# Tuning a minibinder against ribonuclease HII, swap by swap

The surface this binder covered on ribonuclease HII, from Betaproteobacteria, combined a helix rich in aromatic and aliphatic side chains, a neighboring strand and a few loops. Charged residues lay around its edges.

Target sequence: MKIGIDEVGRGCVAGPVVAAAVVIDESFDVLVSDSKLLSAKRRESLDKEIKKKCVDFSISVINSKIVDEINIHKASLLAMEQAYINLCHQSGSIKCDGKFTPKIDGAVAHVNGDKLYTEISAASIIAKVYRDHLMNYISLKYPDYHFDKHKGYLTKLHLEAIEQYGPCNIHRLTFKPFS

Starting binder, a 71-residue minibinder: RFTRRAIEEAGLELLRLYGKYDGDEELESLLDEFVDFLLFGDFNRNSDDGFDFDRFERRYRRYMRRRRRRR

At the outset, the binder's first two helices made most of the contact. Its Leu12, Leu15, Tyr18, Leu31 and Val35 lay along the target helix running through Tyr130, His133, Leu134, Tyr137 and Leu140. Binder Leu38, Leu39 and Phe40 continued toward the target's strand and loops, while Arg5 and Arg16 paired with acidic target residues.

Each step was applied to the best design so far, called the parent. All structures and outcomes here were predicted by a computer model, and none was checked by experiment.

## Step 1: Arg5 to Lys

With Arg5 swapped to Lys, predicted binding to the target was maintained. In the binder's first helix, the arginine had formed a salt bridge with target Asp56. Lysine preserved that bridge and also rested against target Phe57, while binder Arg4 lost touch with target Asn86. Either positive side chain seemed able to serve the aspartate. The parent kept its arginine.

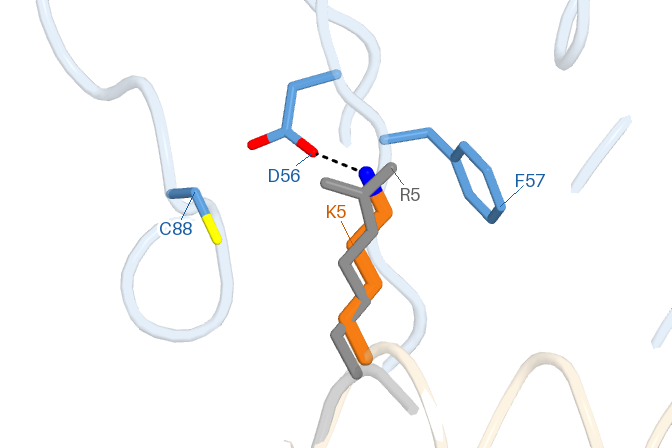
Binder Arg5 to Lys near target Asp56, Phe57 and Cys88, with the old side chain in gray, the new one in orange and target residues in blue. Throughout, dashed lines are the polar contacts of just the one model drawn; the text follows the consensus of the predictions, so the two can differ.

## Step 2: Arg45 to Glu

For Arg45 to Glu, the binding outlook was likely neutral. This position sat in the loop after the binder's second helix, and neither side chain held a lasting contact with the target, which may be why reversing the charge mattered so little. Binder Glu8 lost its hydrogen bond to the backbone of target Ile59 without an evident penalty. The swap was set aside.

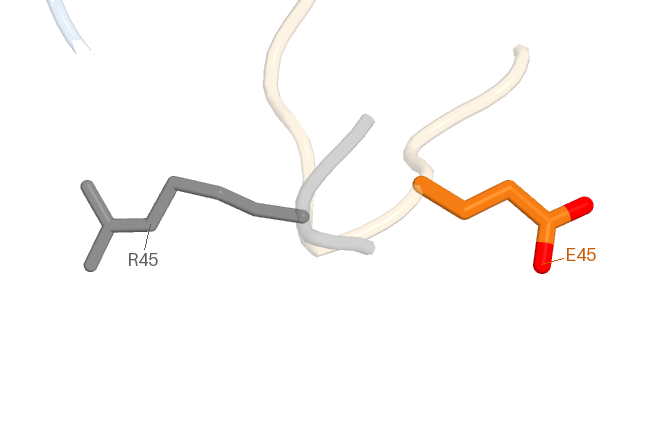
Binder Arg45 to Glu, with the old binder laid onto the new pose and no target residue close enough to draw.

## Step 3: Glu28 to Ile

After Glu28 to Ile, the binder was predicted to match the parent in affinity. The glutamate, in the second helix, had only grazed target Tyr137, and isoleucine did no more. A few contacts came and went elsewhere, but trading an acid for a branched hydrocarbon apparently offered the tyrosine nothing useful. The parent was unchanged.

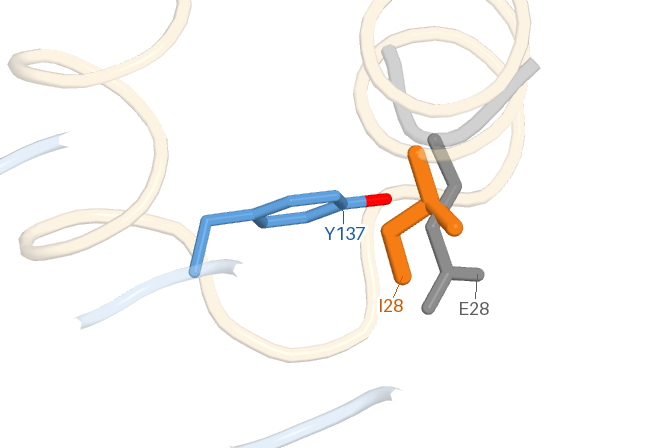
Binder Glu28 to Ile beside target Tyr137.

## Step 4: Glu8 to Leu

The short version for Glu8 to Leu: likely better binding. The glutamate, in the first helix, had leaned on target Ile59 and hydrogen-bonded to its backbone. Leucine gave up that bond but nestled against both Ile59 and Tyr130, and a backbone hydrogen bond linked it to the tyrosine. Binder Arg5 also picked up a hydrogen bond to the backbone of target Phe57.

Tucking a charged group between nonpolar neighbors means stripping away its water, a cost that a hydrophobic side chain largely avoids. That probably explained the gain, and the Leu8 design became the parent.

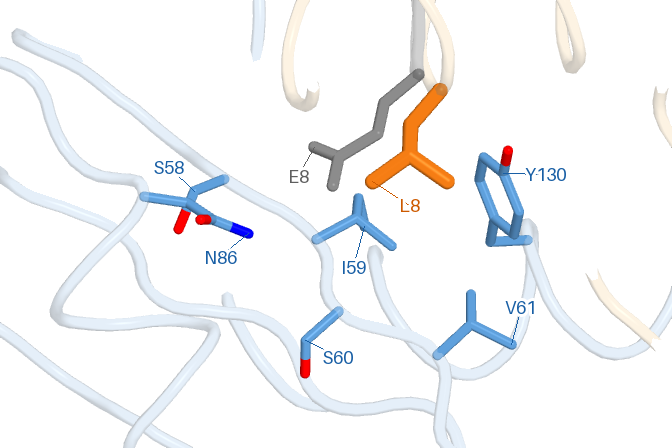
Binder Glu8 to Leu among target Ile59, Val61, Asn86 and Tyr130.

## Step 5: Leu38 to Tyr

Leu38 to Tyr on the binder sent predicted binding far down against the parent. Near the end of the second helix, the leucine had spanned target Val61 and Leu134, touching strand and helix at once. Tyrosine retained only Val61, and binder Val35 lost its hold on Leu134 too. A large, flat ring with a polar tip was presumably a poor fit between these aliphatic residues and disturbed the packing next door. Leu38 stayed.

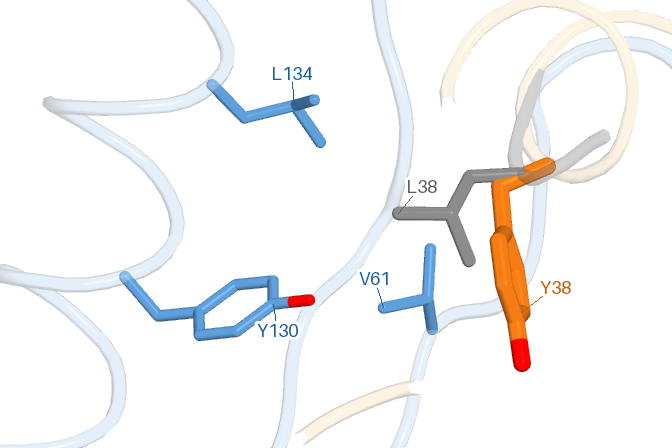
Binder Leu38 to Tyr with target Val61, Tyr130 and Leu134.

## Step 6: Phe34 to Tyr

With Phe34 changed to Tyr, modelled binding was reduced. The phenylalanine, in the second helix, had just brushed target Tyr130. The added hydroxyl made a hydrogen bond to that residue, but the backbone hydrogen bond between binder Leu8 and Tyr130 disappeared. A new polar contact was therefore no guarantee of progress. One possibility was that phenylalanine helped set the packing of the binder's own helices, in a way that even a close relative could not copy. The swap was dropped.

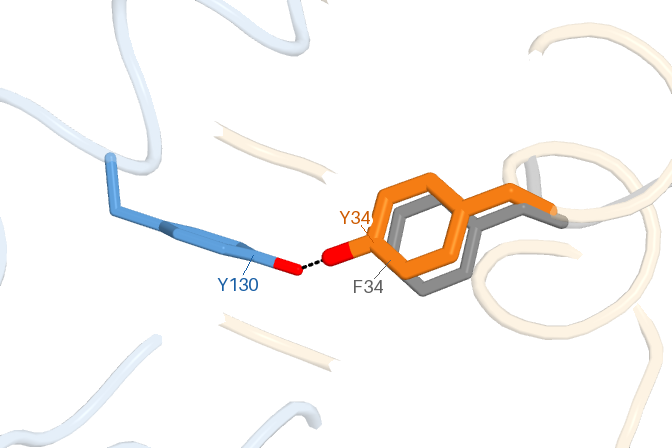
Binder Phe34 to Tyr next to target Tyr130.

## Step 7: Glu28 to Arg

The binding outlook for Glu28 to Arg was likely positive. Where glutamate had hardly reached target Tyr137, arginine lay against it and hydrogen-bonded to it, with a backbone hydrogen bond as well. Nearby, binder Asp32 gained a salt bridge to target Lys141.

Isoleucine had made no difference here, so simply removing the negative charge seemed insufficient. A long, positive side chain may have suited both the aromatic ring and the binder's own nearby acidic residues. Arg28 joined Leu8 in the new parent.

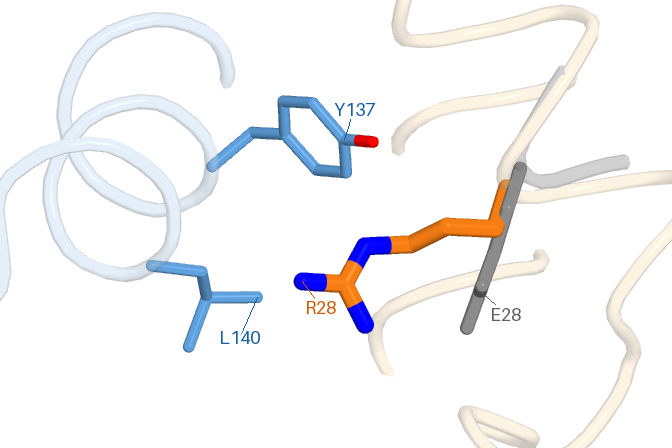
Binder Glu28 to Arg beside target Tyr137 and Leu140.

## Step 8: Asn44 to Ser

After Asn44 to Ser, expected affinity was level with the parent's. This binder loop residue had hydrogen-bonded to the backbone of target Val61. Serine kept that bond, added one to the backbone of Asn63, touched Ile62 and formed a backbone hydrogen bond with Gln82. The richer network brought no clear benefit, perhaps because hydrogen bonds at an exposed edge mostly replace bonds to water. The parent retained Asn44.

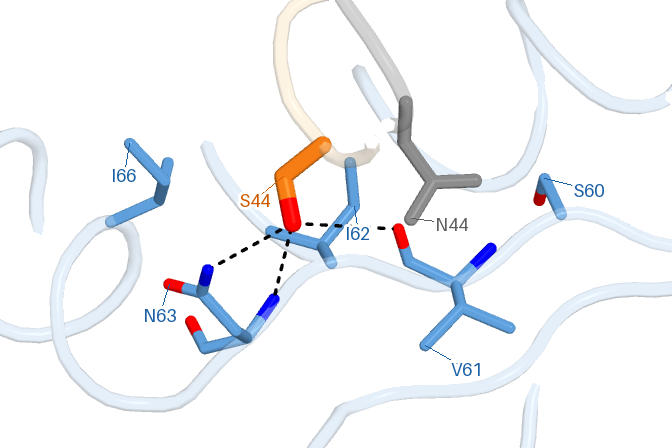
Binder Asn44 to Ser alongside target Val61, Ile62, Asn63 and Ile66.

## Step 9: Glu57 to Asp

In short, Glu57 to Asp likely meant no change in binding. The position belonged to the binder's third helix, where neither acid engaged the target in any sustained way. Shortening a side chain outside the interface, with its charge intact, gave little reason to expect a difference. The swap was not kept.

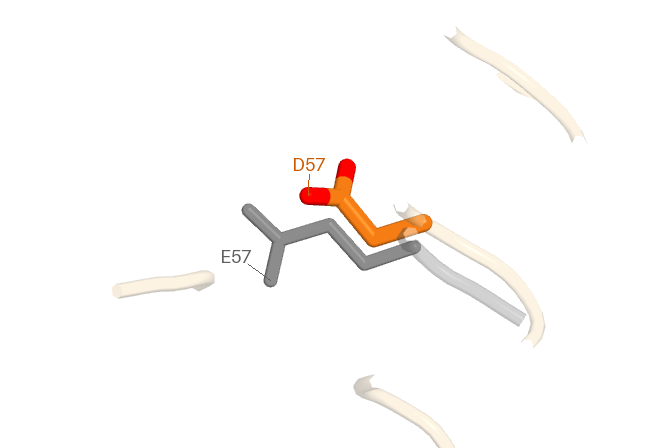
Binder Glu57 to Asp, with no target residue near enough to be shown.

## Step 10: Leu8 to Phe

Leu8 to Phe left computed binding flat against the parent. Phenylalanine preserved the leucine's contacts with target Ile59 and Tyr130, including the backbone hydrogen bond, and extended to Val61. Taken with step 4, this suggested that the site rewarded hydrophobic character and had room for a ring, but offered nothing more for the extra bulk. Leu8 remained.

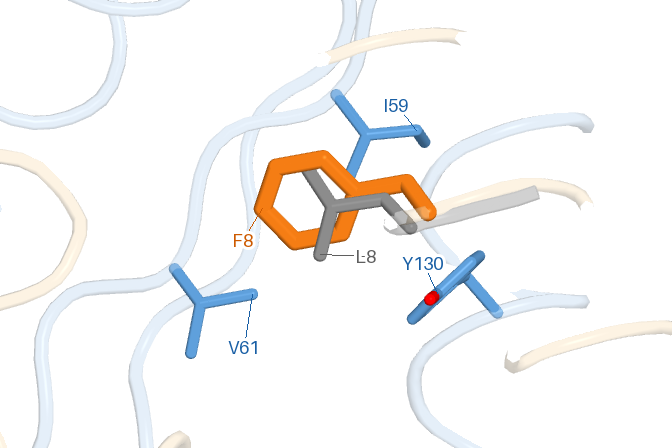
Binder Leu8 to Phe against target Ile59, Val61 and Tyr130.

## Step 11: Arg28 to Lys

With Lys in place of Arg28, binding was presumably maintained. Lysine kept the backbone hydrogen bond with target Tyr137 but lost the arginine's other hydrogen bonding and its packing against that residue. Those extra contacts thus looked dispensable. Across the four residues seen here, the likeliest common factor in the better designs was a long side chain with a positive charge. The parent kept Arg28.

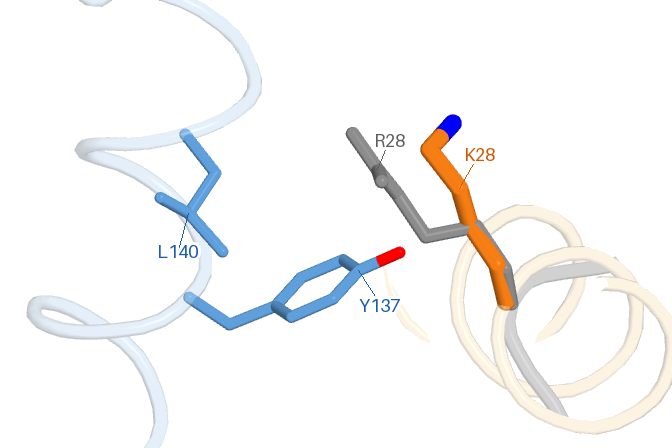
Binder Arg28 to Lys near target Tyr137 and Leu140.

## Step 12: Arg16 to Val and Phe34 to Trp

For Arg16 to Val together with Phe34 to Trp, the binding outlook was likely negative. Binder Arg16, in the first helix, had formed salt bridges with target Glu44 and Asp47, while sitting close to the like charges of Lys48 and Lys51. Valine gave up attraction and repulsion alike and rested on target His133. At position 34, tryptophan only skimmed target Tyr130, as phenylalanine had.

The lost bridges could have hurt, as could a bulkier ring within the binder. Neither swap was tried alone, so the blame could not be divided, and both were discarded.

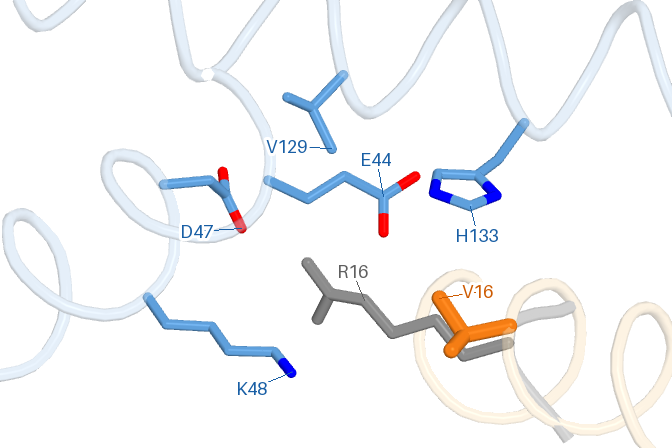
Binder Arg16 to Val facing target Glu44, Asp47, Lys48, Val129 and His133.

## Step 13: Phe34 to Met

After Phe34 to Met, the model showed a loss in affinity relative to the parent. Methionine lacked even the faint contact with target Tyr130. Elsewhere, binder Leu38 came away from target Leu134, and binder Glu9 lost a salt bridge with target Lys51.

Designs with Tyr, Trp or Met at position 34 had now all fallen short, although the Trp design carried a second swap. Direct contact explained little of this, and a role for phenylalanine's particular shape in supporting neighboring binder residues remained a reasonable guess. Phe34 stayed.

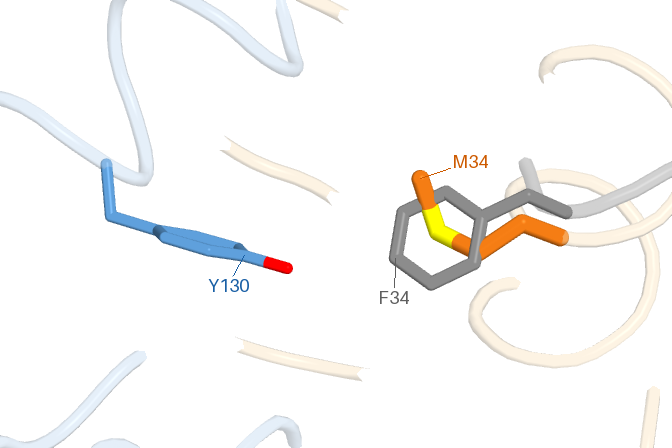
Binder Phe34 to Met near target Tyr130.

## Step 14: Leu8 to Phe and Leu39 to Tyr

The short version for Leu8 to Phe plus Leu39 to Tyr: likely much worse binding. Phe8 made the same contacts as in step 10, where it had been neutral on this same parent, so suspicion fell on position 39.

There, in the second helix, leucine had fitted against target Ile138 and Ile170 and made a backbone hydrogen bond with Asn63. Tyrosine still touched all three and also reached target Gly15 and Pro16, but the hydrogen bond was gone, and binder Phe40 lost contact with target Asn169 and Ile170. The larger ring appeared to have claimed space at its neighbor's expense. Neither swap was carried forward.

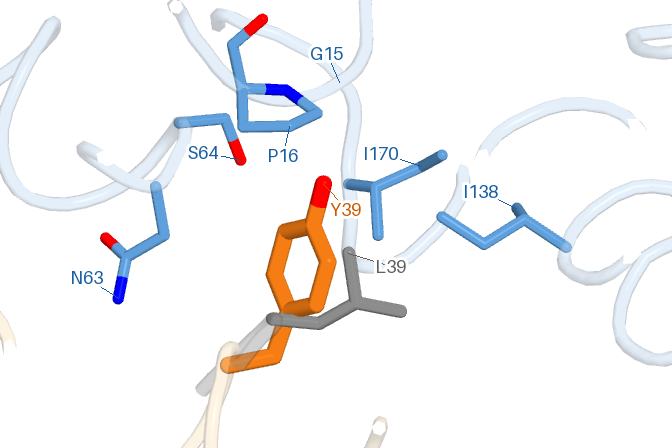
Binder Leu39 to Tyr among target Gly15, Pro16, Asn63, Ile138 and Ile170.

## Step 15: Val35 to Phe

Val35 to Phe on the binder brought predicted binding down from the parent's level. Both side chains sat against target Leu134 and Tyr137 from the second helix. With the ring in place, however, binder Tyr18 no longer touched Tyr137, and binder Arg28 lost its backbone hydrogen bond to it. The added bulk probably crowded a target residue that several binder side chains shared. Val35 was retained.

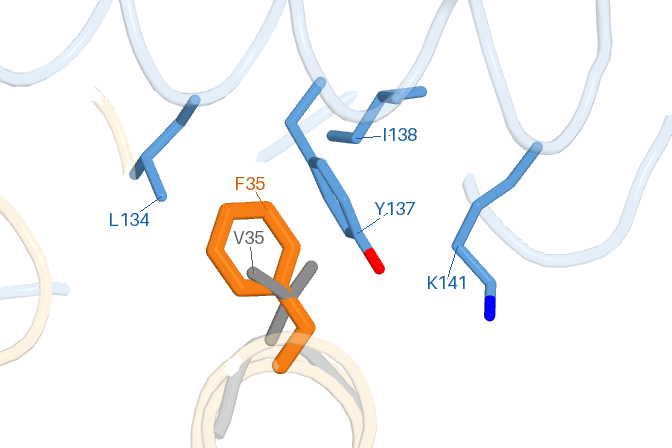
Binder Val35 to Phe with target Leu134, Tyr137, Ile138 and Lys141.

## Step 16: Leu12 to Phe and Gly19 to Pro

With Leu12 to Phe and Gly19 to Pro applied, both in the first helix, binding was presumably enhanced. Leu12 had lain on target Tyr130 and His133, and phenylalanine covered these plus Val129. Position 19 had no regular contact with the target as either residue. Backbone hydrogen bonds appeared from binder Arg5 to target Asn86 and from binder Leu38 to target Asn63, while the salt bridges from binder Glu9 to target Lys51 and from binder Arg16 to target Asp47 were lost.

The ring may have covered this partly aromatic patch more fully, and proline may have stiffened or redirected the binder's backbone. Without separate tests, neither could take the credit. Both entered the new parent.

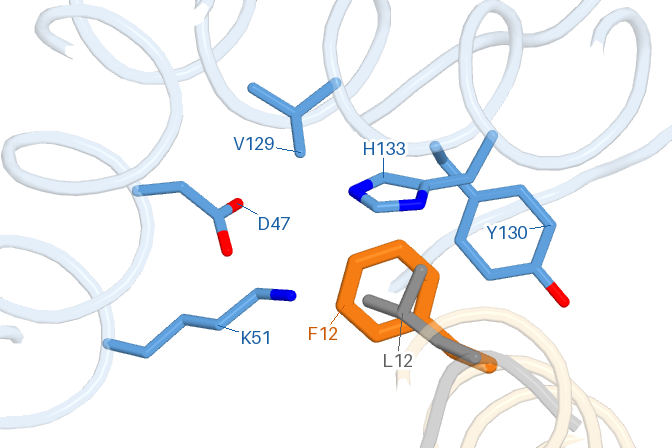
Binder Leu12 to Phe near target Asp47, Lys51, Val129, Tyr130 and His133.

## Step 17: Phe43 to Leu and Asn44 to Ser

For Phe43 to Leu combined with Asn44 to Ser, the binding outlook was likely neutral. Neither residue at binder position 43 stayed in contact with the target. At position 44, the asparagine's contact with target Ile62 gave way to one between serine and target Gln82. As in step 8, this loop seemed able to rearrange at little cost or benefit, and the parent stood.

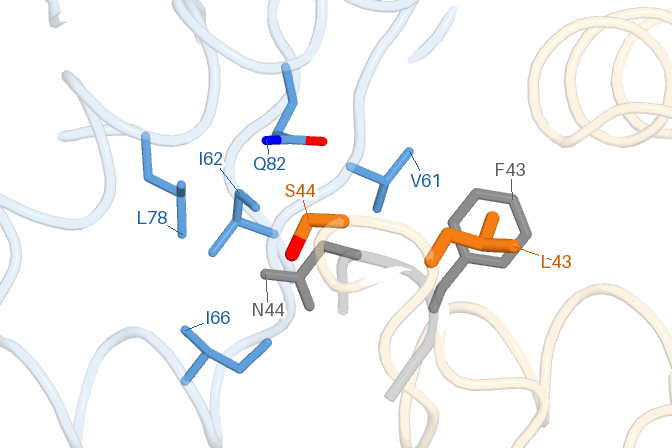
Binder Phe43 to Leu and Asn44 to Ser near target Val61, Ile62, Ile66, Leu78 and Gln82.

## The final design

The best design came from step 16 and carried four swaps: Glu8 to Leu, Leu12 to Phe, Gly19 to Pro and Glu28 to Arg. Its predicted binding was far better than the starting binder's, and its interface was modelled with confidence.

Final binder: RFTRRAILEAGFELLRLYPKYDGDEELRSLLDEFVDFLLFGDFNRNSDDGFDFDRFERRYRRYMRRRRRRR

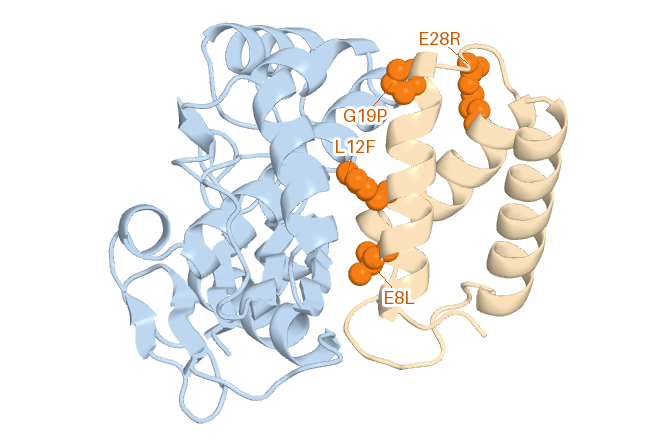
The whole final complex, with the target in pale blue, the binder in pale orange and the side chains that differ from the start as orange spheres.

## What this target wants from a binder

The predictions favored a hydrophobic face fitted closely to the target's helix and strand. On the binder's first helix, that meant Leu or Phe at position 8 against target Ile59 and Tyr130, with Leu15 and Tyr18 along the helix around Tyr137. Phe12 over target Val129, Tyr130 and His133 was favored too, though only tested together with Pro19.

On the second helix, they favored compact aliphatic side chains: Val35 on target Leu134 and Tyr137, Leu38 between Val61 and Leu134, and Leu39 on Ile138 and Ile170. These left room for binder Phe40 to reach target Asn169 and Ile170. Position 34 did best as Phe, despite its slight contact with the target.

Around the rim, the models favored Arg or Lys at binder position 28 beside target Tyr137, and accepted either at position 5 opposite Asp56. The final design also paired binder Arg16 with target Glu44, Asp32 and Asp36 with Lys141, and Arg45 with Glu69, though the value of these bridges was not established. The swaps tried at binder positions 43 to 45 and 57 made little predicted difference.

The predictions argued against glutamate at binder positions 8 and 28, against replacing Phe34, and against aromatic rings at 35, 38 and 39. Above all, they discouraged gaining a contact at one position by disturbing those of its neighbors.